Nanobody changes against an Opisthorchiidae cystatin domain-containing protein

The nanobody covered a surface of this cystatin domain-containing protein made of one face of a helix, the neighbouring strands and a long loop. The structures, and whether each change helped, hurt or maintained binding, were predicted computationally rather than measured.

Target: MWVSLVVAFACLSVYETQAYRFGLLGGYSQPECPTDEQQKMFSSMIQQSGQENGLSELDGSSTVDVLQVEMQIVQGTNYRGLVRVNDNDCYTVVIHEDLPNQYGSDGPYSILGVNDAECSPEIDC

Starting nanobody: QVQLVETGGGLVQPGGSLRLSCTASGFFLILKRPTWYRQAPGKQRELVAVIVGLEATTNYTDSVRGRFTISRDNTKNMVYLQMNSLKPEDTAVYYCNVNDDDSWGQGTQVTVSS

Modelled complex:
């Protein structure tokens, strides 16, 4: 809000930086290449829970390749991955990670949604 | 079926080091909250260290902070505990678990004695 010129500028600069880093503006981050951990998390969640969450044609031999990942800071973190299944069809899969102190017996991850997508990542990994 | 097998314990002198390993089967460890516990004779089992999330966020009980390091290898489905600067009061059976009271393993004994 309004404060003295010197203190306000210093405080606003710090607050604006923190808000930008935490995605307070309601958006997902820029797309990035998946880390190995992100790839493993997506493939494991999709193999464990993908069939009941919209990927009904998965089987034990299906492959999952994560083409890009975006992050949204909420109560926890939403990971939005563009994934390619069986080198053929692409989907946007959103997986939520709970805050570290909010875990249930099933672990910290849940699939929030799966939607059909074009296999057109915004970045080249 | 969750199964967890602890290895790497042994007898060590004070100030020594050990690395414990935990092998998980029947589930994907990356999707869980791997935690090391320990239980000394006549005492309740206590939390030692936890690692969680893709950022690999860790936390430790105060008595081991700065001496013990939890880590994991999600491709091998393993979690580790590096124990440095060991003290006699670290003597205990060490267990790993993923918050599942029905899946405790036999644990691995760590004895710190001169």

Residues were numbered sequentially along each chain, not by an antibody scheme. All changes were in the binder, and each mutant was compared with its parent, the best design up to then.

K32L/L54F was far less likely to bind, by the model, and gave no reliable pose. Binder Lys32 had only grazed the long loop, but Leu54 in CDR2 had nestled among target Glu37, Gln38, Met41, Tyr79 and Tyr109. A rigid ring may have fitted poorly there, though the two changes could not be separated.

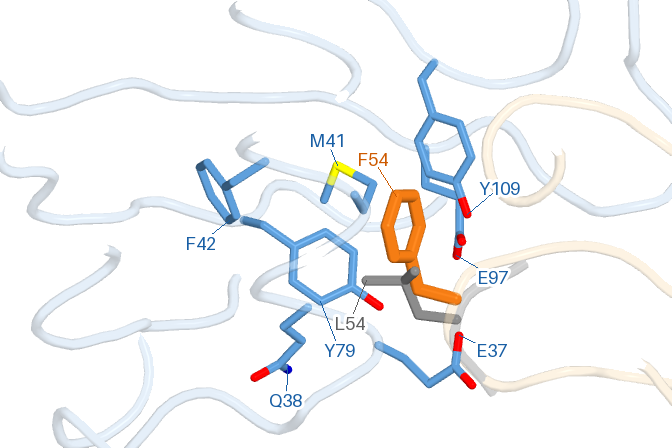
L54F laid onto the parent's pose near target Met41, Tyr79 and Tyr109, with the old side chain gray, the new one orange and target residues blue. The close-ups each come from a single predicted structure, whose polar contacts are dashed; the text follows the consensus of the predictions, so the two can differ.

L31R/G53A ranked much lower, with no trustworthy pose. In CDR1, Leu31 had rested on target Ser44, Met45, Gln48 and Tyr109, a partly greasy patch where a charge would probably be costly. Binder Gly53 had made little contact, but alanine could have restricted its backbone.

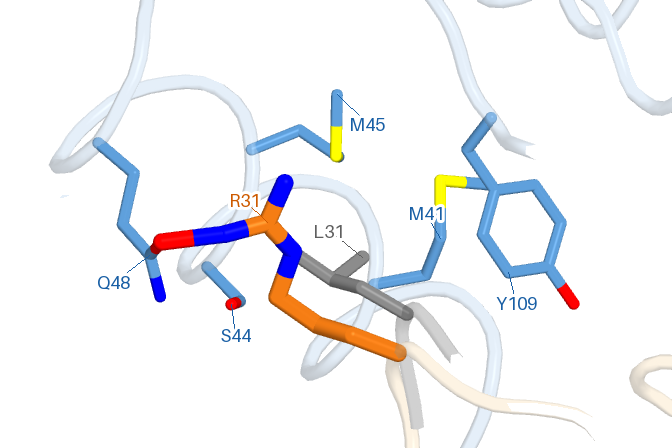
L31R beside target Met41, Met45 and Tyr109.

L31V/R33W/N99S left computed binding about level, and the parent stayed. The smaller Val31 lay on target Met41, Met45 and Tyr109. Binder Arg33 had leaned on target Tyr103 alone, whereas tryptophan also covered Glu97, Leu99, Pro100 and Pro108. In CDR3, Ser99 hydrogen-bonded to target Tyr103. However, the pose moved and binder Leu54 lost its backbone hydrogen bonds, perhaps cancelling the gains.

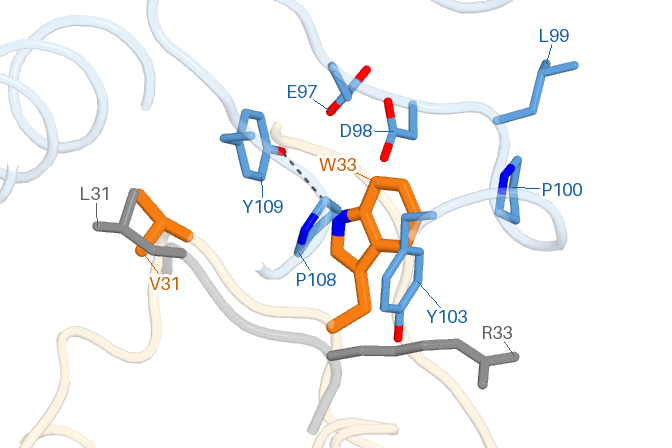
R33W/L31V with target Pro100, Tyr103, Pro108 and Tyr109.

For F28W/R33K, the predicted effect was negative. Binder Trp28 kept phenylalanine's contact with target Ser44 and added Lys40, while Lys33 still met target Tyr103. Binder Leu31 slipped off target Gln48, but these small differences did not clearly explain the decline.

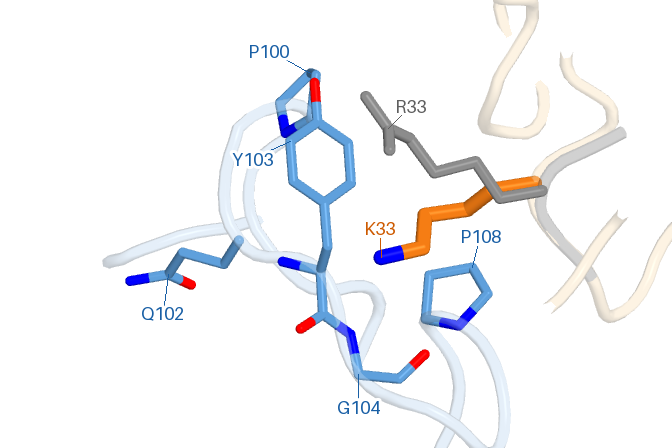
R33K near target Pro100 and Tyr103.

I30L/V52F was predicted to diminish binding, and its pose was uncertain. Binder Ile30 had lain against Lys40 and Met41 on the target helix, and Val52 against Pro100 and Pro108 in the target loop. Both replacements stayed hydrophobic, so altered branching or extra bulk may have been the trouble.

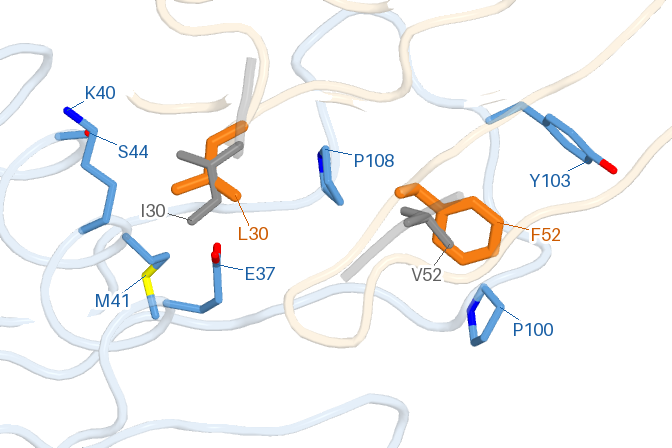
I30L/V52F with target Lys40, Met41, Pro100 and Pro108.

With T57S/T58V, computed binding went up, and this mutant became the parent. In CDR2, the smaller Ser57 lacked threonine's contact with target Pro100, and position 58 had no lasting contact before or after. Elsewhere, binder Arg33 gained a hydrogen bond to the backbone of target Asp98, while Leu54 lost its bond to target Tyr109. Any benefit was presumably indirect.

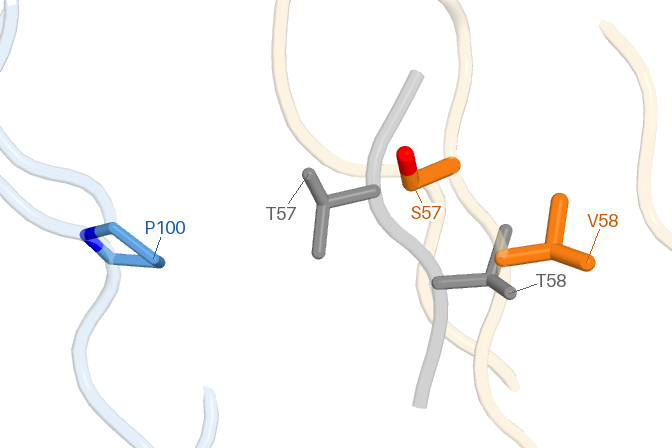
T57S/T58V near target Pro100.

I30M/L31Y sent computed binding sharply down and left no dependable pose. Binder Ile30 had covered target Glu37, Lys40 and Met41, with Leu31 on target Met41, Ser44, Met45 and Tyr109. Flexible methionine and bulky tyrosine may have matched this helix face less well than the compact pair.

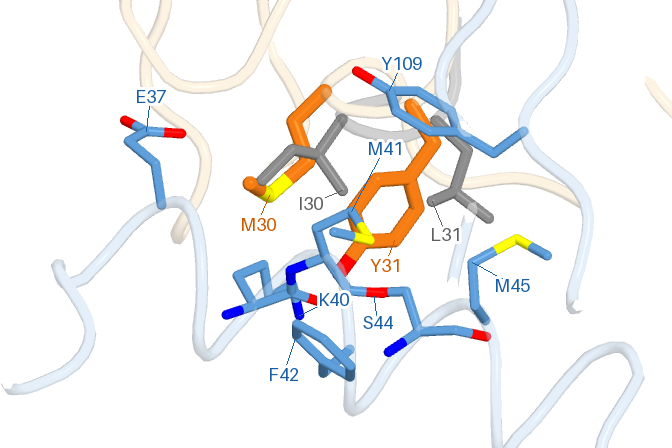
L31Y/I30M laid onto the parent's pose beside target Lys40, Met41, Met45 and Tyr109.

The predicted effect of L31N/T35V was strongly negative, and the model settled on no pose. Binder Thr35 had lacked stable target contact, which pointed toward position 31 without proving it. Asparagine is close to leucine in size, but its polar amide probably suited target Met41 and Met45 poorly.

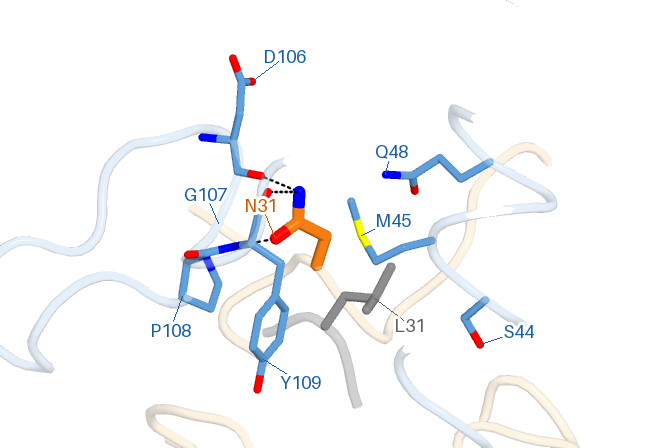
L31N near target Ser44, Met45 and Tyr109.

R33T/L54W ranked far below the parent and could not be placed reliably. Threonine was probably too short to repeat binder Arg33's bond to the backbone of target Asp98. Tryptophan may also have crowded the space that Leu54 had filled among target Gln38, Met41 and Tyr79.

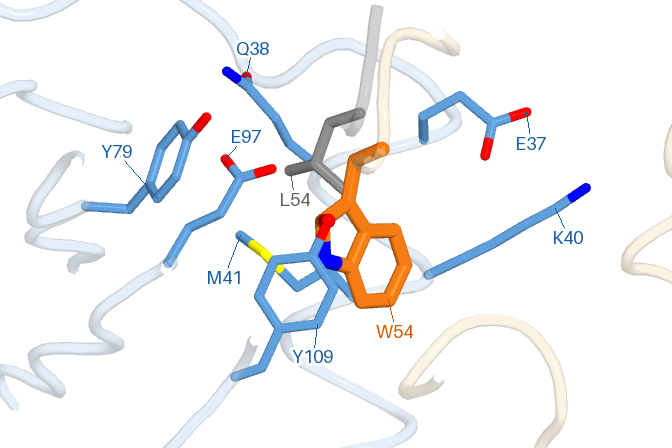
L54W among target Gln38, Met41, Tyr79 and Tyr109.

I30T/P34I was predicted to diminish binding greatly, again without a convincing pose. Threonine kept isoleucine's branching but offered less nonpolar surface to target Met41 and the hydrocarbon stem of Lys40. Binder Pro34 had made no steady contact, though replacing it could have reshaped CDR1.

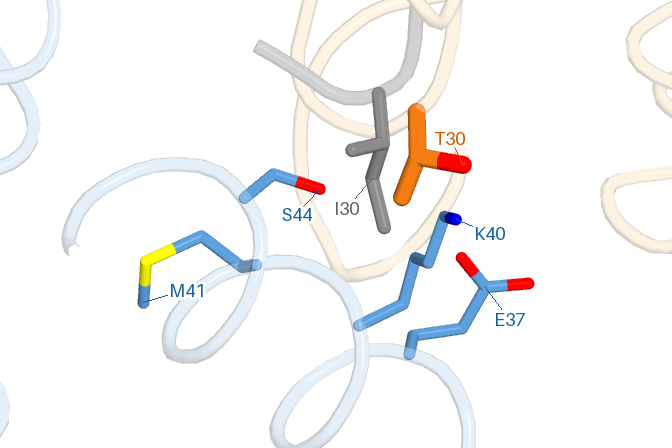
I30T laid onto the parent's pose by target Glu37, Lys40 and Met41.

F28D/K32Y was more likely to bind, by the model, and was carried forward. Binder Phe28 had rested on target Ser44 and Gln47, whereas aspartate formed a salt bridge with target Lys40. Tyr32, like the lysine before it, only brushed the target. The pose shifted: binder Arg33 gained a salt bridge to target Asp98, Val52 met target Pro108, and Leu54 recovered its backbone bond to target Tyr109. The charge pairs plausibly outweighed the helix packing that binder Ile30 and Leu31 gave up.

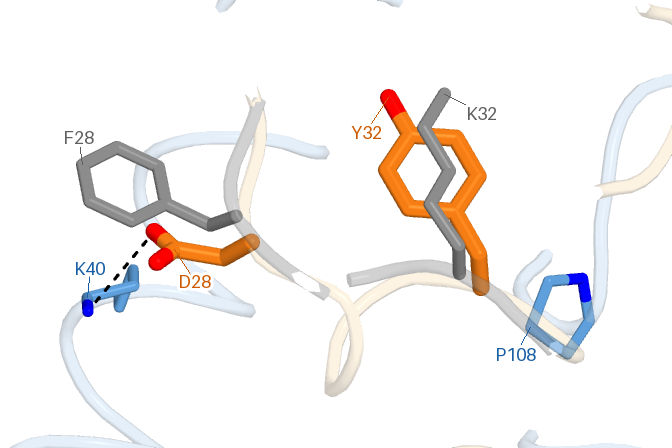
F28D/K32Y with target Lys40 and Pro108, the old binder laid onto the new pose.

Computed binding fell steeply with V50F/L54F. In CDR2, Phe50 pressed on target Pro100, which valine had hardly reached. Phe54 kept leucine's packing partners but lost the backbone bond to target Glu97. The binder moved and its Arg33 parted from target Asp98, suggesting that the added bulk had displaced it.

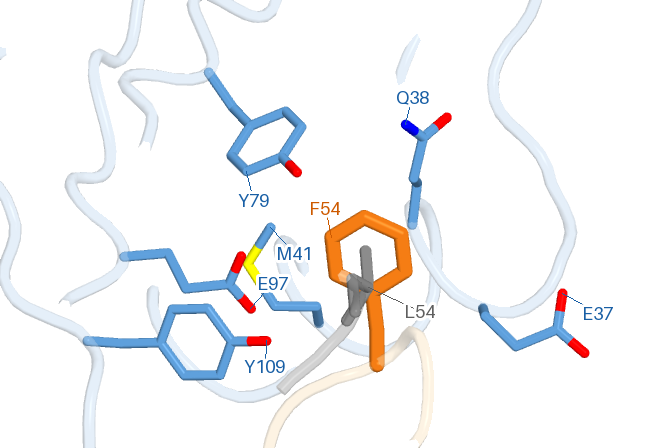
L54F among target Glu37, Met41, Tyr79 and Glu97.

R33M/G53R was much less likely to bind, by the model, and yielded no credible pose. Methionine could supply neither binder Arg33's salt bridge to target Asp98 nor its hydrogen bond to the Gln102 backbone. Arginine at 53 also put a long side chain where glycine had skimmed target Glu97 and Tyr109.

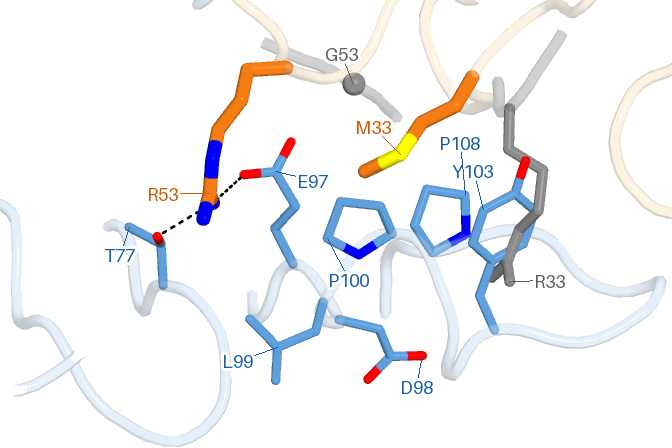
R33M/G53R near target Glu97, Asp98 and Pro100.

P34N/V50M/D100E was predicted to boost binding and replaced the parent. Binder Met50 reached target Pro100 and Tyr103, its flexible chain apparently filling space that valine had left. In CDR3, the longer Glu100 reached target Tyr103 and Gly104, where aspartate had made no lasting contact. Binder Asn34, like proline, had no steady partner. Arg33 added contacts with target Gln102 and Gly107 and a bond to the Asp106 backbone. No single change could be credited.

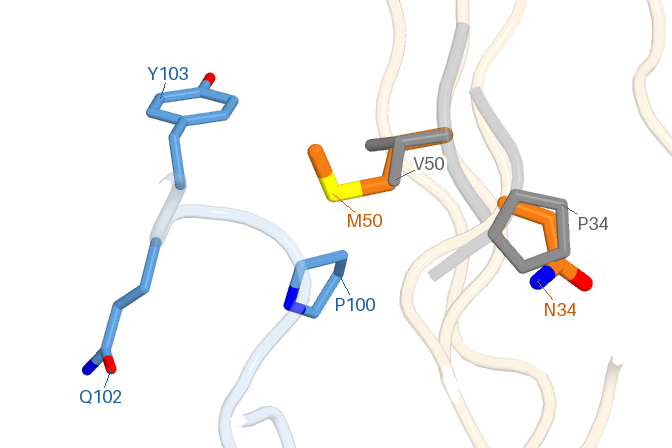
V50M/P34N with target Pro100, Gln102 and Tyr103.

Y32K/V58W had a large negative predicted effect. The restored binder Lys32 only skirted the target loop, while Trp58 gained packing on target Pro100. Yet binder Arg33 lost its hold on target Asp106 and its packing on Gln102, and Ile30 lost a backbone bond to target Tyr109. These peripheral changes seemed to unsettle the central contacts.

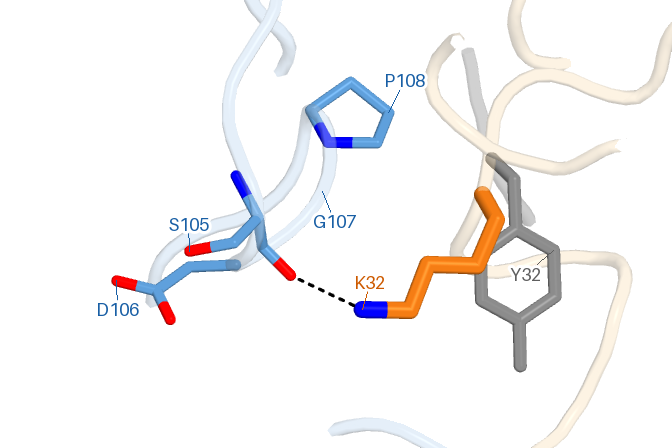
Y32K beside target Ser105, Asp106, Gly107 and Pro108.

S57G/N99R/E100Y ranked much lower. Binder Ser57 had by then settled on target Pro100, Asn99 had hydrogen-bonded to the backbone of target Ser105 and Gly107, and Glu100 had lain on target Tyr103 and Gly104. None of the replacements held a steady contact. The pose moved and binder Arg33 lost its salt bridge, so the larger CDR3 side chains may have fitted the loop poorly.

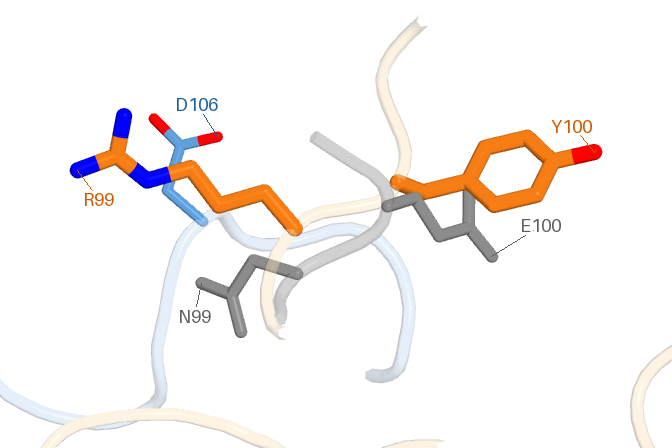
N99R/E100Y near target Asp106, the old binder laid onto the new pose.

Computed binding went down with E100D/D101R. Binder Asp100 kept the charge but no longer reached target Tyr103 and Gly104, suggesting that length mattered. Position 101 had no stable contact as either residue. Binder Arg33 also lost its links to target Asp98 and the Gln102 backbone.

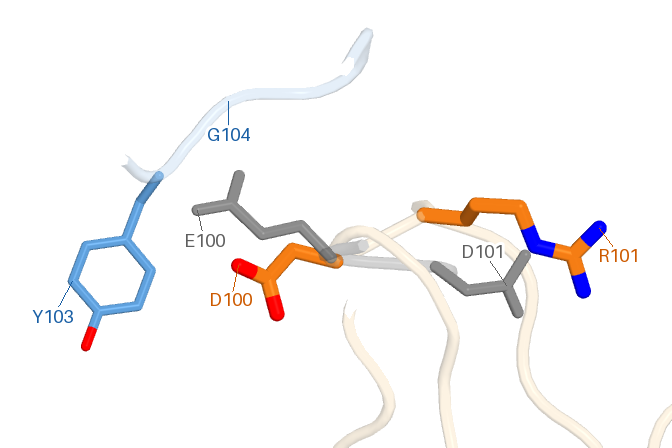
E100D/D101R near target Tyr103 and Gly104.

R33S/V52Y was predicted to diminish binding severely. Binder Ser33 hydrogen-bonded to target Tyr103 but gave up arginine's salt bridge and its bonds to the loop backbone. Tyr52 added bonds to the backbone of target Asp98 and Leu99, evidently too little to compensate. Binder Leu47 also left target Tyr103, and Met50 left target Pro100.

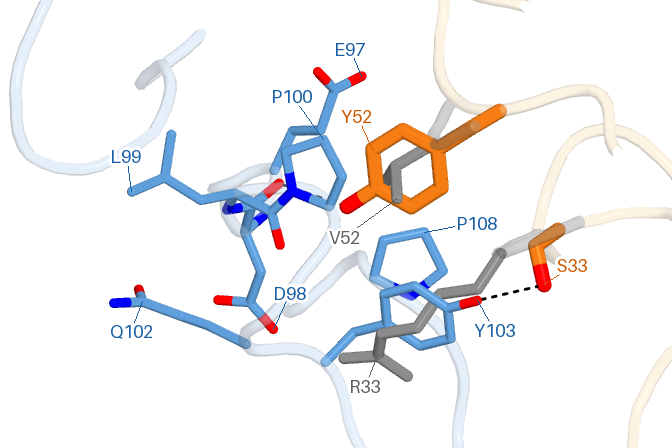
R33S/V52Y with target Asp98, Pro100, Gln102 and Tyr103.

The best design overall carried F28D/K32Y/P34N/V50M/T57S/T58V/D100E. It was far more likely to bind than the starting nanobody, by the model, and its predicted interface was confident.

Final nanobody: QVQLVETGGGLVQPGGSLRLSCTASGFDLILYRNTWYRQAPGKQRELVAMIVGLEASVNYTDSVRGRFTISRDNTKNMVYLQMNSLKPEDTAVYYCNVNEDDSWGQGTQVTVSS

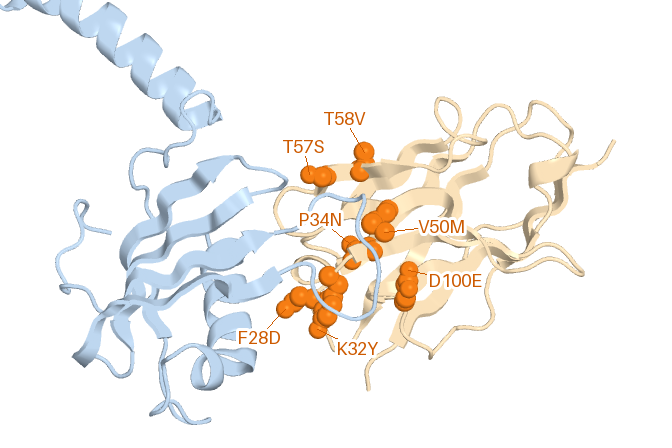
The final complex, with the target pale blue, the binder pale orange and side chains that differ from the start as orange spheres.

On the target's helix and strands, the predictions favored an acid at binder position 28 facing Lys40, and compact aliphatic residues, Ile30, Leu31 and Leu54, around target Glu37, Met41 and Tyr79. Binder Glu55 added hydrogen bonds to target Tyr79 and Glu97, though it was never varied.

On the target's long loop, they favored binder Arg33, pairing with target Asp98 and donating hydrogen bonds to the loop backbone. Moderately sized hydrophobic residues, binder Leu47, Met50 and Val52, covered target Pro100, Tyr103 and Pro108. In CDR3, a small hydrogen-bonding residue at 99 and a glutamate at 100 suited the stretch from target Tyr103 to Gly107.

The predictions disfavored mutants with aromatic rings at binder positions 52 or 54, polar residues at 31, or replacements for Ile30 or Gly53. Replacing Arg33 never helped, and only the mutant with tryptophan there broke even. Because every mutant combined changes, these preferences remained inferences. Extra contacts with the helix repeatedly failed to make up for a looser hold on the loop.